Nanobody design against a Mycobacteroides DUF1990 protein

The site offered few polar handles. It lay on a DUF1990 domain-containing protein from Mycobacteroides (the sequence may be just one domain of it) and consisted mostly of nonpolar helical residues, beside short stretches of strand and loop, with a lysine and an arginine toward one end. The problem was how to cover such an oily, uneven surface with a nanobody (VHH).

Target sequence: MRPRALTYGPAGATCPGQHGWPATPSDLRRFEQTICLGRGDDIWRTAAHAVLHWEVKRRSGFRVAPDRPVSEGAEFLISFGWGRLAVHEPVRIVAVAATDTRRGFAYGTLPGHPVSGEEAFIVHRDDDGTVFLTLRSLTQPAPSGFWRTMFPALLLAQKVFRRRYLKSLLP

Starting nanobody: QVQLQESGGGLVQAGGSLRLSCAASGNTSGIDYMGWYRQAPGKEREFVAGIMDDDTLYADSVKGRFTISRDNAKNTVYLQMNSLKPEDTAVYYCAALSLRGFVAYWGQGTQVTVSS

Here is the predicted structure of the unmutated complex.
């Protein structure tokens, strides 16, 4: 069986391993925001572990299956809500950053996801030991169907969830 | 179960104004998003304006002319439509969405007709 194709391209465009990232095509909505988590090795180790174990999503009300850390090429199902009304968001990890100063990953959307694009969660620290969480995303409407019609609502929902993500790793 | 009821549609001369209302009733505690969509004859339903908390979003074709607002005490969303054009003629639908399952609810629609 062939792997499912990502619904967007190019994969890895949020560049979680890099301080900066290139300009995107005009039809993809770009977002980046950083919050300070604190300072010191304990905060770094805790946040670096948490981000790679999906804790940004889990602490924001999502379930992520399977329950294991991210690895490049692995597929996950992110779910929100319960029962027959749950929303399922199939994704693939397209990049992992694992250096002394950056720990994070990017995932890309697979068919069935409510939107199309890529999202990255990055824990990083500077020379003085200050630790940050950075979110990056590239977003466009789903290719077709109900989710494309509801894209404006999903854009507004992203604002709510981004606030939750940014607060999710605060000590 | 949520029910949405639109009102305020009608016939108006170009350049005029209308205010649409959409009242939500039933089990409304989980509604996070409310918005307006429209469908002209022979066309696909299109987004007009949406609101979640204090954040709003508008289609380019209505920016500066339409304003969405929400009265949380009444579970009602409004669409103030100014400087109306014949191209605004459509059935206007209210929509609501819960973030907790992305369940969408739709009203039955109200006709807006803008004559030249």
């Amino acid at each position: 069986m062939r792997p499912r194709a990502l619904t967007y391209g190019p994969a890895g465009a949020t560049c979680p391993g890099q301080h900066g990232w290139p300009a995107t095509p005009s039809d993809l909505r770009r977002f980046e925001q950083t919050i300070c988590l604190g300072r010191g090795d304990d905060i770094w180790r805790t946040a670096a572990h948490a981000v790679l174990h999906w804790e940004v999503k889990r602490r924001s009300g999502f379930r992520v299956a399977p329950d294991r850390p991210v690895s490049e090429g692995a597929e996950f199902l992110i779910s929100f809500g319960w029962g027959r009304l749950a929303v399922h968001e199939p994704v693939r990890i397209v990049a992992v950053a694992a250096t002394d100063t950056r720990r994070g990953f990017a995932y890309g959307t697979l068919p069935g996801h409510p939107v199309s694009g890529e999202e990255a969660f990055i824990v990083h620290r500077d020379d003085d030991g200050t630790v940050f969480l950075t979110l990056r995303s590239l977003t466009q409407p789903a290719p077709s169907g109900f989710w494309r019609t509801m894209f404006p609502a999903l854009l507004l929902a992203q604002k709510v969830f981004r606030r939750r993500y940014l607060k999710s790793l605060l000590p | 179960q949520v029910q949405l009821q639109e009102s305020g549609g009608g016939l108006v001369q170009a350049g005029g104004s209308l205010r649409l209302s959409c009242a939500a009733s039933g089990n409304t505690s989980g509604i996070d998003y409310m918005g307006w969509y429209r469908q002209a004859p022979g066309k696909e339903r299109e987004f007009v304006a949406g609101i979640m908390d204090d954040d709003t979003l508008y289609a380019d074709s209505v920016k500066g002319r339409f304003t969405i607002s929400r009265d949380n005490a009444k579970n009602t969303v409004y669409l103030q439509m100014n400087s109306l054009k014949p191209e605004d003629t459509a059935v206007y639908y209210c929509a609501a969405l819960s973030l907790r399952g992305f369940v969408a609810y739709w009203g039955q629609g109200t006709q807006v007709t803008v004559s030249s």

All structures and effects on binding here were computed predictions, presumably reasonable but not measured. Numbering runs sequentially along each chain and follows no antibody scheme. Each variant carried mutations to the incumbent, the best binder so far, and was compared with it.

1. L57F was computed to be unfavorable, and the starting design remained the incumbent. In CDR2, leucine and phenylalanine both lay against the target's helical Pro152, Leu155 and Leu156, so the ring found no new partner. The binder's Asp55 even gained a salt bridge to target Lys159. The contacts did not explain the loss, though a flat ring may have fitted less well than a branched chain.

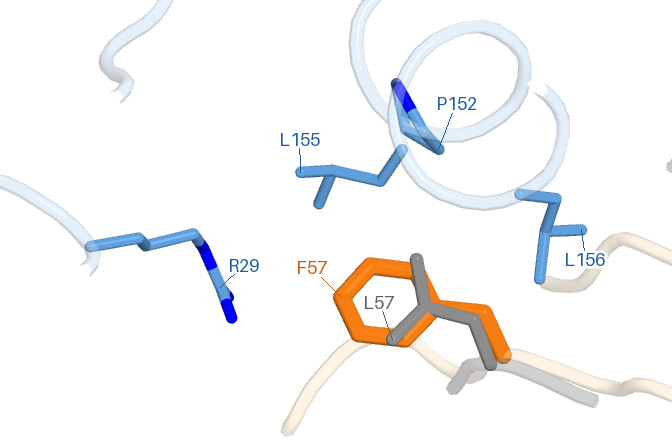
L57F beside target Arg29, Pro152, Leu155 and Leu156, with the old side chain gray, the new one orange and the target's residues blue. Throughout, dashed lines are the polar contacts of just the one model drawn; the text goes by what most predictions agree on, which may be fewer bonds.

2. G101E gave a poorer predicted binder and was dropped. This CDR3 glycine had grazed target Leu85 and Val87, while glutamate grazed only Leu85. The binder's Leu99 also lost target Ala157, and its Phe102 lost target Leu154. A carboxylate had little to gain among these nonpolar neighbors and may have displaced the loop.

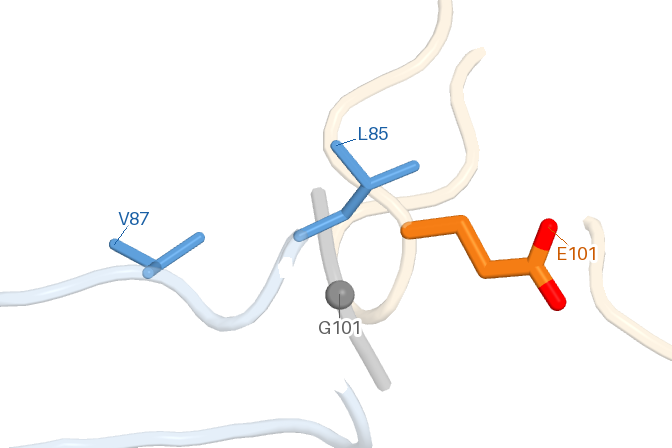
G101E with target Leu85 and Val87.

3. F102A was predicted to strengthen binding greatly, and this variant became the incumbent. The CDR3 phenylalanine had reached target Val87, Trp147 and Leu154, whereas alanine kept only Trp147. Elsewhere in the loop, Leu97 gained target Phe146 and Arg100 gained target Gly81. The ring had probably been propping CDR3 away from a better fit, despite its many partners.

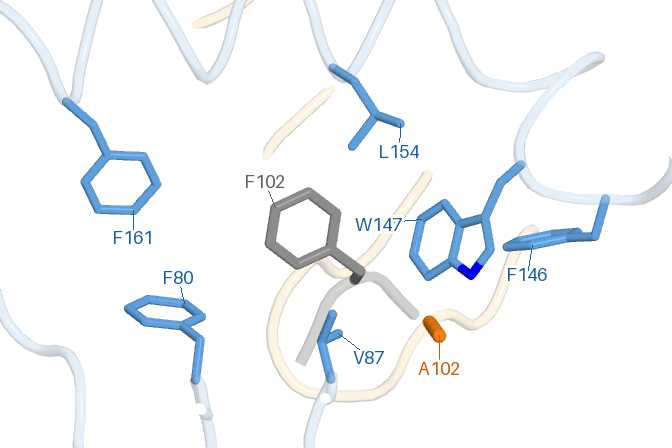
F102A among target Phe80, Val87, Phe146, Trp147, Leu154 and Phe161.

4. With G101L+A102I, predicted affinity was lower, and the incumbent stayed. Leucine turned a glancing contact with target Leu85 into a full one, and isoleucine added target Val87 and Phe146 to Trp147. However, the binder's Arg100 lost target Phe80 and Gly81. Local gains seemed to come at the expense of the neighboring part of CDR3, though the two mutations could not be judged separately.

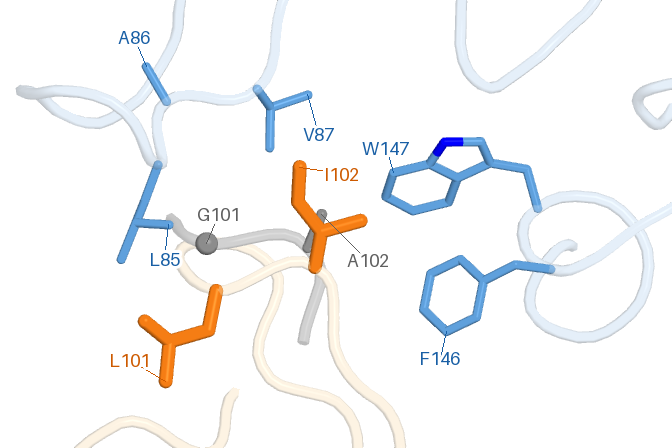
G101L+A102I with target Leu85, Ala86, Val87, Phe146 and Trp147.

5. The predicted effect of Y33P+L57R was negative, so neither mutation was kept. In CDR1, proline retained target Ala153 but lost the tyrosine's contact with Leu156. Arginine at 57 kept target Leu155 and Leu156, lost Pro152 and brought its positive charge near the target's Arg29. Thinner coverage of the helix and charge repulsion were both plausible costs, and a new contact between binder Asp55 and target Val160 did not offset them.

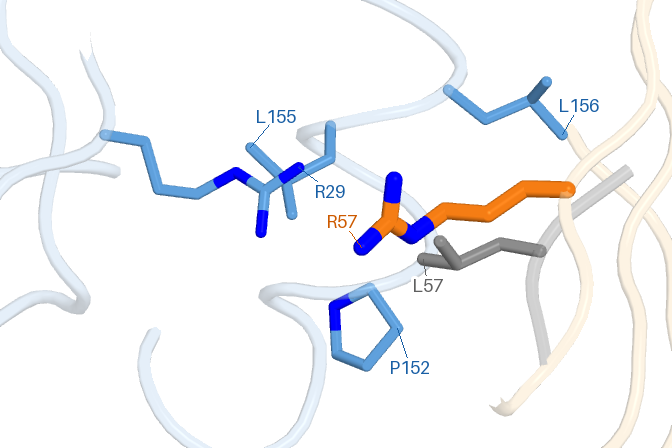
L57R near target Arg29, Pro152, Leu155 and Leu156.

6. Y33F+R100G+G101Y was computed to be favorable and replaced the incumbent. Phenylalanine kept the tyrosine's contacts with target Ala153 and Leu156, without the hydroxyl. Arg100 had rested on target Phe80 and Gly81, whereas glycine skimmed these along with Trp82, Leu85 and Ala86. Tyr101 settled against target Leu85, which the old glycine had only brushed, and framework Tyr37 gained a hydrogen bond to the backbone of target Thr149. A flexible glycine beside an aromatic ring may have helped CDR3 follow the target's loop, but no single mutation could be credited.

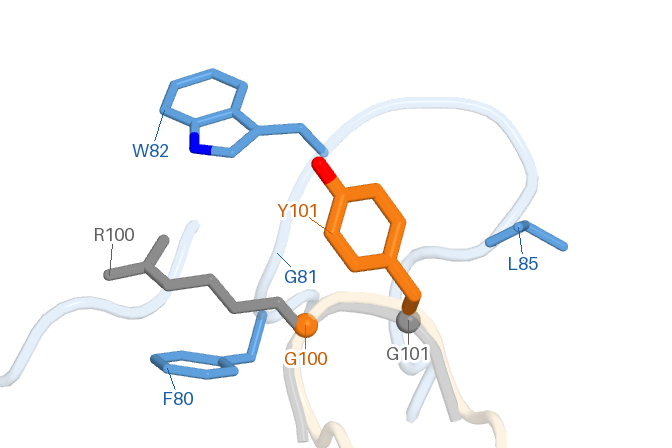
R100G+G101Y with target Phe80, Gly81, Trp82 and Leu85.

7. F33R was predicted to weaken binding sharply and was discarded. The ring had covered target Ala153 and Leu156, while arginine reached Ala157 instead. The binder's Leu97 lost target Phe146, and framework Trp106 lost target Thr149. In CDR2, Asp55 gained target Val160 and the Thr56 backbone formed a hydrogen bond to target Lys159, but these did not compensate. An unpaired charge on the nonpolar helix face probably shifted the whole binder.

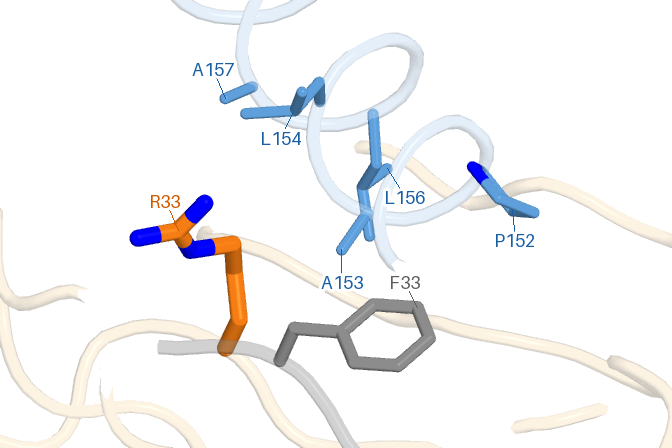
F33R against target Pro152, Ala153, Leu154, Leu156 and Ala157.

8. M52F+L57A+L99I made a much poorer predicted binder, leaving the incumbent in place. Phenylalanine at 52 met the same target residues as methionine: Leu156, Ala157 and Val160. Alanine at 57 kept Leu156 but fell short of Pro152 and Leu155. In CDR3, isoleucine at 99 traded target Phe80 for Leu154. The exposed stretch of helix at position 57 was a likely cost, although any of the three could have contributed.

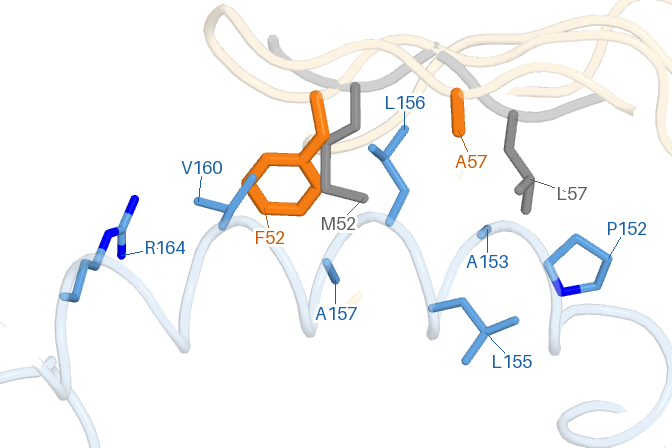
M52F+L57A along the target helix, including Pro152, Leu155, Leu156, Ala157 and Val160.

9. For D53Q+D55F, predicted affinity was higher, and the pair was carried forward in a new incumbent. Glutamine pressed against target Val160, which Asp53 had hardly reached. Asp55 had contacted target Lys159 and formed a salt bridge with Arg163, whereas phenylalanine lay across Lys159, Val160 and Arg163. The binder's Asp54 took up the bridge to Arg163. Lysine and arginine have long hydrocarbon stems, so together the mutations probably buried more nonpolar surface while one aspartate still answered the charge.

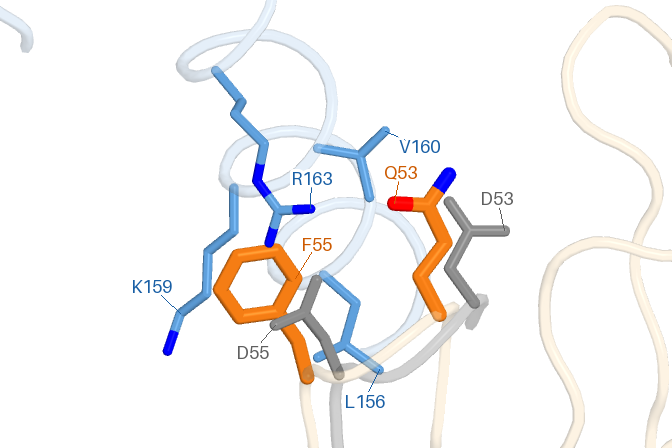
D53Q+D55F with target Leu156, Lys159, Val160 and Arg163.

10. G100R+A102I+V103K was computed to be unfavorable and was not retained. Arginine leaned on target Trp82 in place of glycine's broad, light contact with the loop. Isoleucine added target Val87 and Phe146 to Trp147, but lacked the backbone-to-backbone hydrogen bond that Ala102 made with target Leu85 in this incumbent. Lysine gave up Val103's hold on Leu85 and merely brushed target Phe146, while binder Leu99 lost target Phe80. Together, the larger side chains appeared to pry CDR3 away from the target's loop.

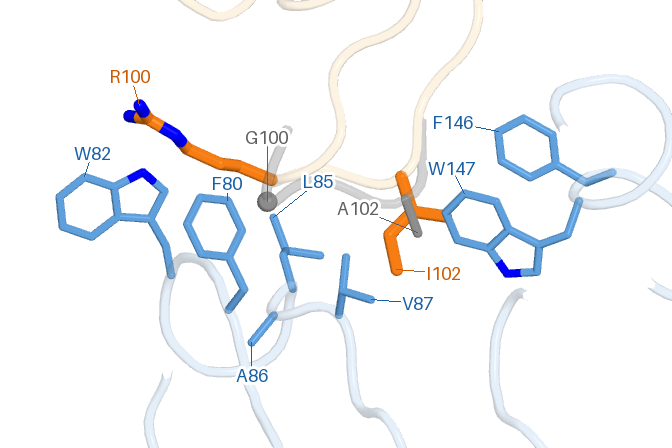
G100R+A102I with target Phe80, Trp82, Leu85, Val87, Phe146 and Trp147.

11. The predicted effect of G50H was strongly negative, and the incumbent stood. This CDR2 glycine had sat just within reach of target Leu156. The histidine variant could not be placed on the target with confidence, so its contacts were unknown. Lack of room for a ring beside the helix was a reasonable guess.

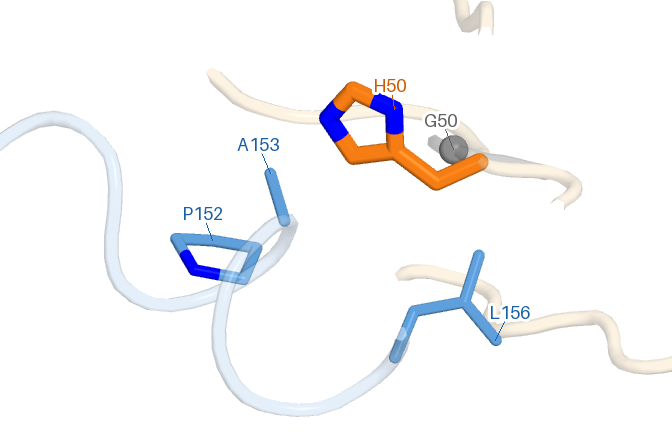
G50H near target Pro152, Ala153 and Leu156.

12. I51V+T56A left predicted affinity essentially unchanged, and the incumbent was kept. Both CDR2 positions made only marginal contact with target Leu156, before and after. Their side chains apparently contributed little to the interface, so trimming them mattered little.

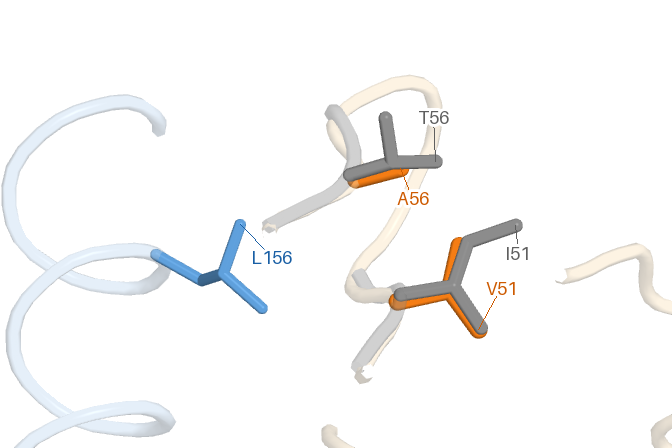
I51V+T56A beside target Leu156.

13. F33L+D54E+G100D was predicted to weaken binding greatly and was set aside. Leucine kept the ring's contacts with target Ala153 and Leu156, and glutamate kept the salt bridge to target Arg163. Aspartate at 100 still skimmed target Phe80, Gly81 and Trp82 but no longer Leu85 or Ala86, and framework Trp106 lost target Thr149. Swapping a flexible glycine for a charge near aromatic residues was a plausible cause, though it was not tested alone.

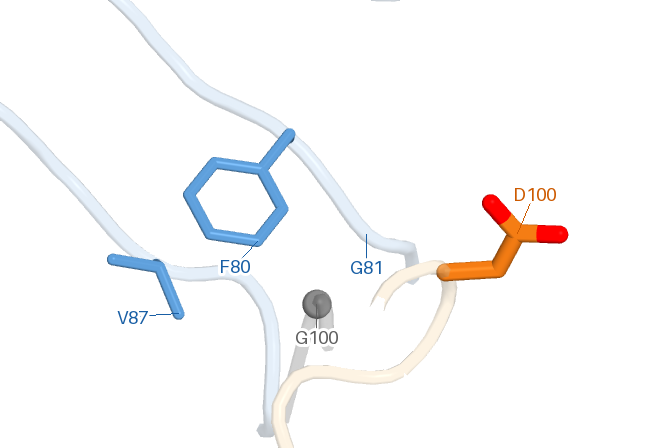
G100D with target Phe80, Gly81 and Val87.

14. With G50V+T56I, predicted affinity was far lower, and the incumbent was unchanged. Valine made full contact with target Ala153 and Leu156, where glycine had only grazed Leu156, and Ile56 remained as peripheral as threonine. The binder's Phe55 gained target Leu156, but its Trp106 lost target Thr149. Taken with the histidine variant, this suggested that a side chain at 50 acted as a wedge against the helix, although T56I could not be excluded.

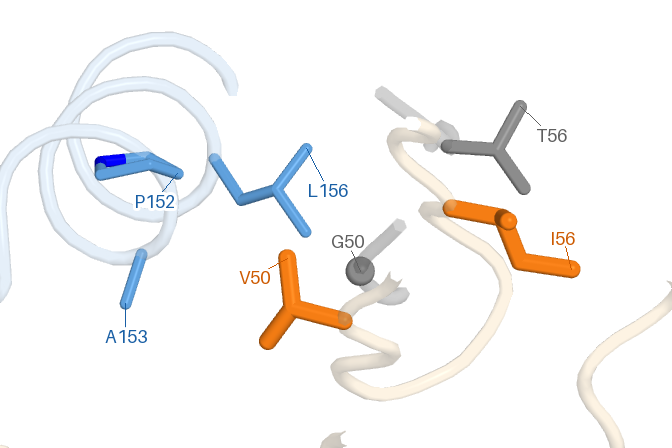
G50V+T56I with target Pro152, Ala153 and Leu156.

15. A102L was computed to be strongly unfavorable and was rejected. Leucine touched target Val87 and Phe146 as well as alanine's partner Trp147, but the backbone hydrogen bond to target Leu85 disappeared. This single mutation agreed with the phenylalanine and isoleucine variants: bulk at 102 reached more target residues, yet probably kept the CDR3 backbone from approaching closely.

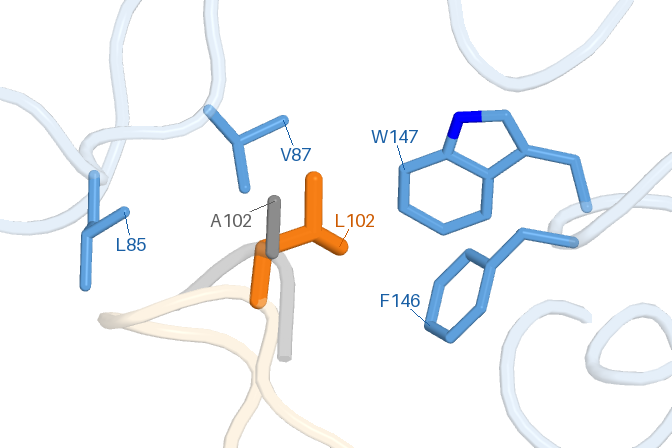
A102L with target Leu85, Val87, Phe146 and Trp147.

The best design overall came from variant 9 and carried Y33F+D53Q+D55F+R100G+G101Y+F102A. It was a far better predicted binder than the start, and its interface was modelled with confidence.

Final nanobody: QVQLQESGGGLVQAGGSLRLSCAASGNTSGIDFMGWYRQAPGKEREFVAGIMQDFTLYADSVKGRFTISRDNAKNTVYLQMNSLKPEDTAVYYCAALSLGYAVAYWGQGTQVTVSS

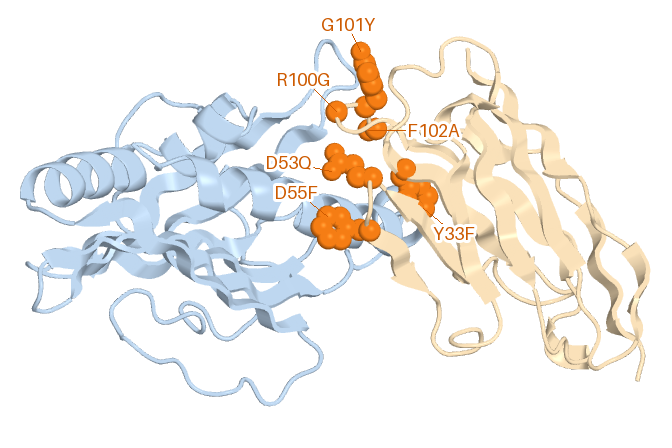
The final complex, with the target pale blue, the binder pale orange and the side chains that differ from the start shown as orange spheres.

On the target helix from Pro152 to Val160, the predictions favored nonpolar cover from the binder's Phe33, Met52 and Leu57, with framework Phe47 over Pro152 and glycine leaving room at 50. At the charged end, they favored Gln53 and Phe55 as a pair over target Val160 and the stems of Lys159 and Arg163, with Asp54 supplying the salt bridge. Binder positions 51 and 56 tolerated smaller side chains.

In CDR3, the predictions most clearly favored a small residue at 102, where alanine touched target Trp147 and bonded through its backbone to Leu85. Gly100 and Tyr101 were favored as part of a combined change, with Tyr101 and Val103 both against target Leu85. The remaining nonpolar contacts ran from binder Leu99 to target Phe80, Ala157 and Phe161, and from binder Leu97 and Ala104 to target Phe146 and Met150. Framework Tyr37 and Trp106 held target Thr149 and Met150.

The predictions argued against bulk at binder positions 50 and 102, charge at 33 or 101, and a ring at 57. Less directly, they disfavored charge at 57, 100 or 103 and shortening Leu57. Extra contacts for one side chain often came with lower predicted affinity, so what this target appeared to want was nonpolar cover that still let the binder's backbone sit close.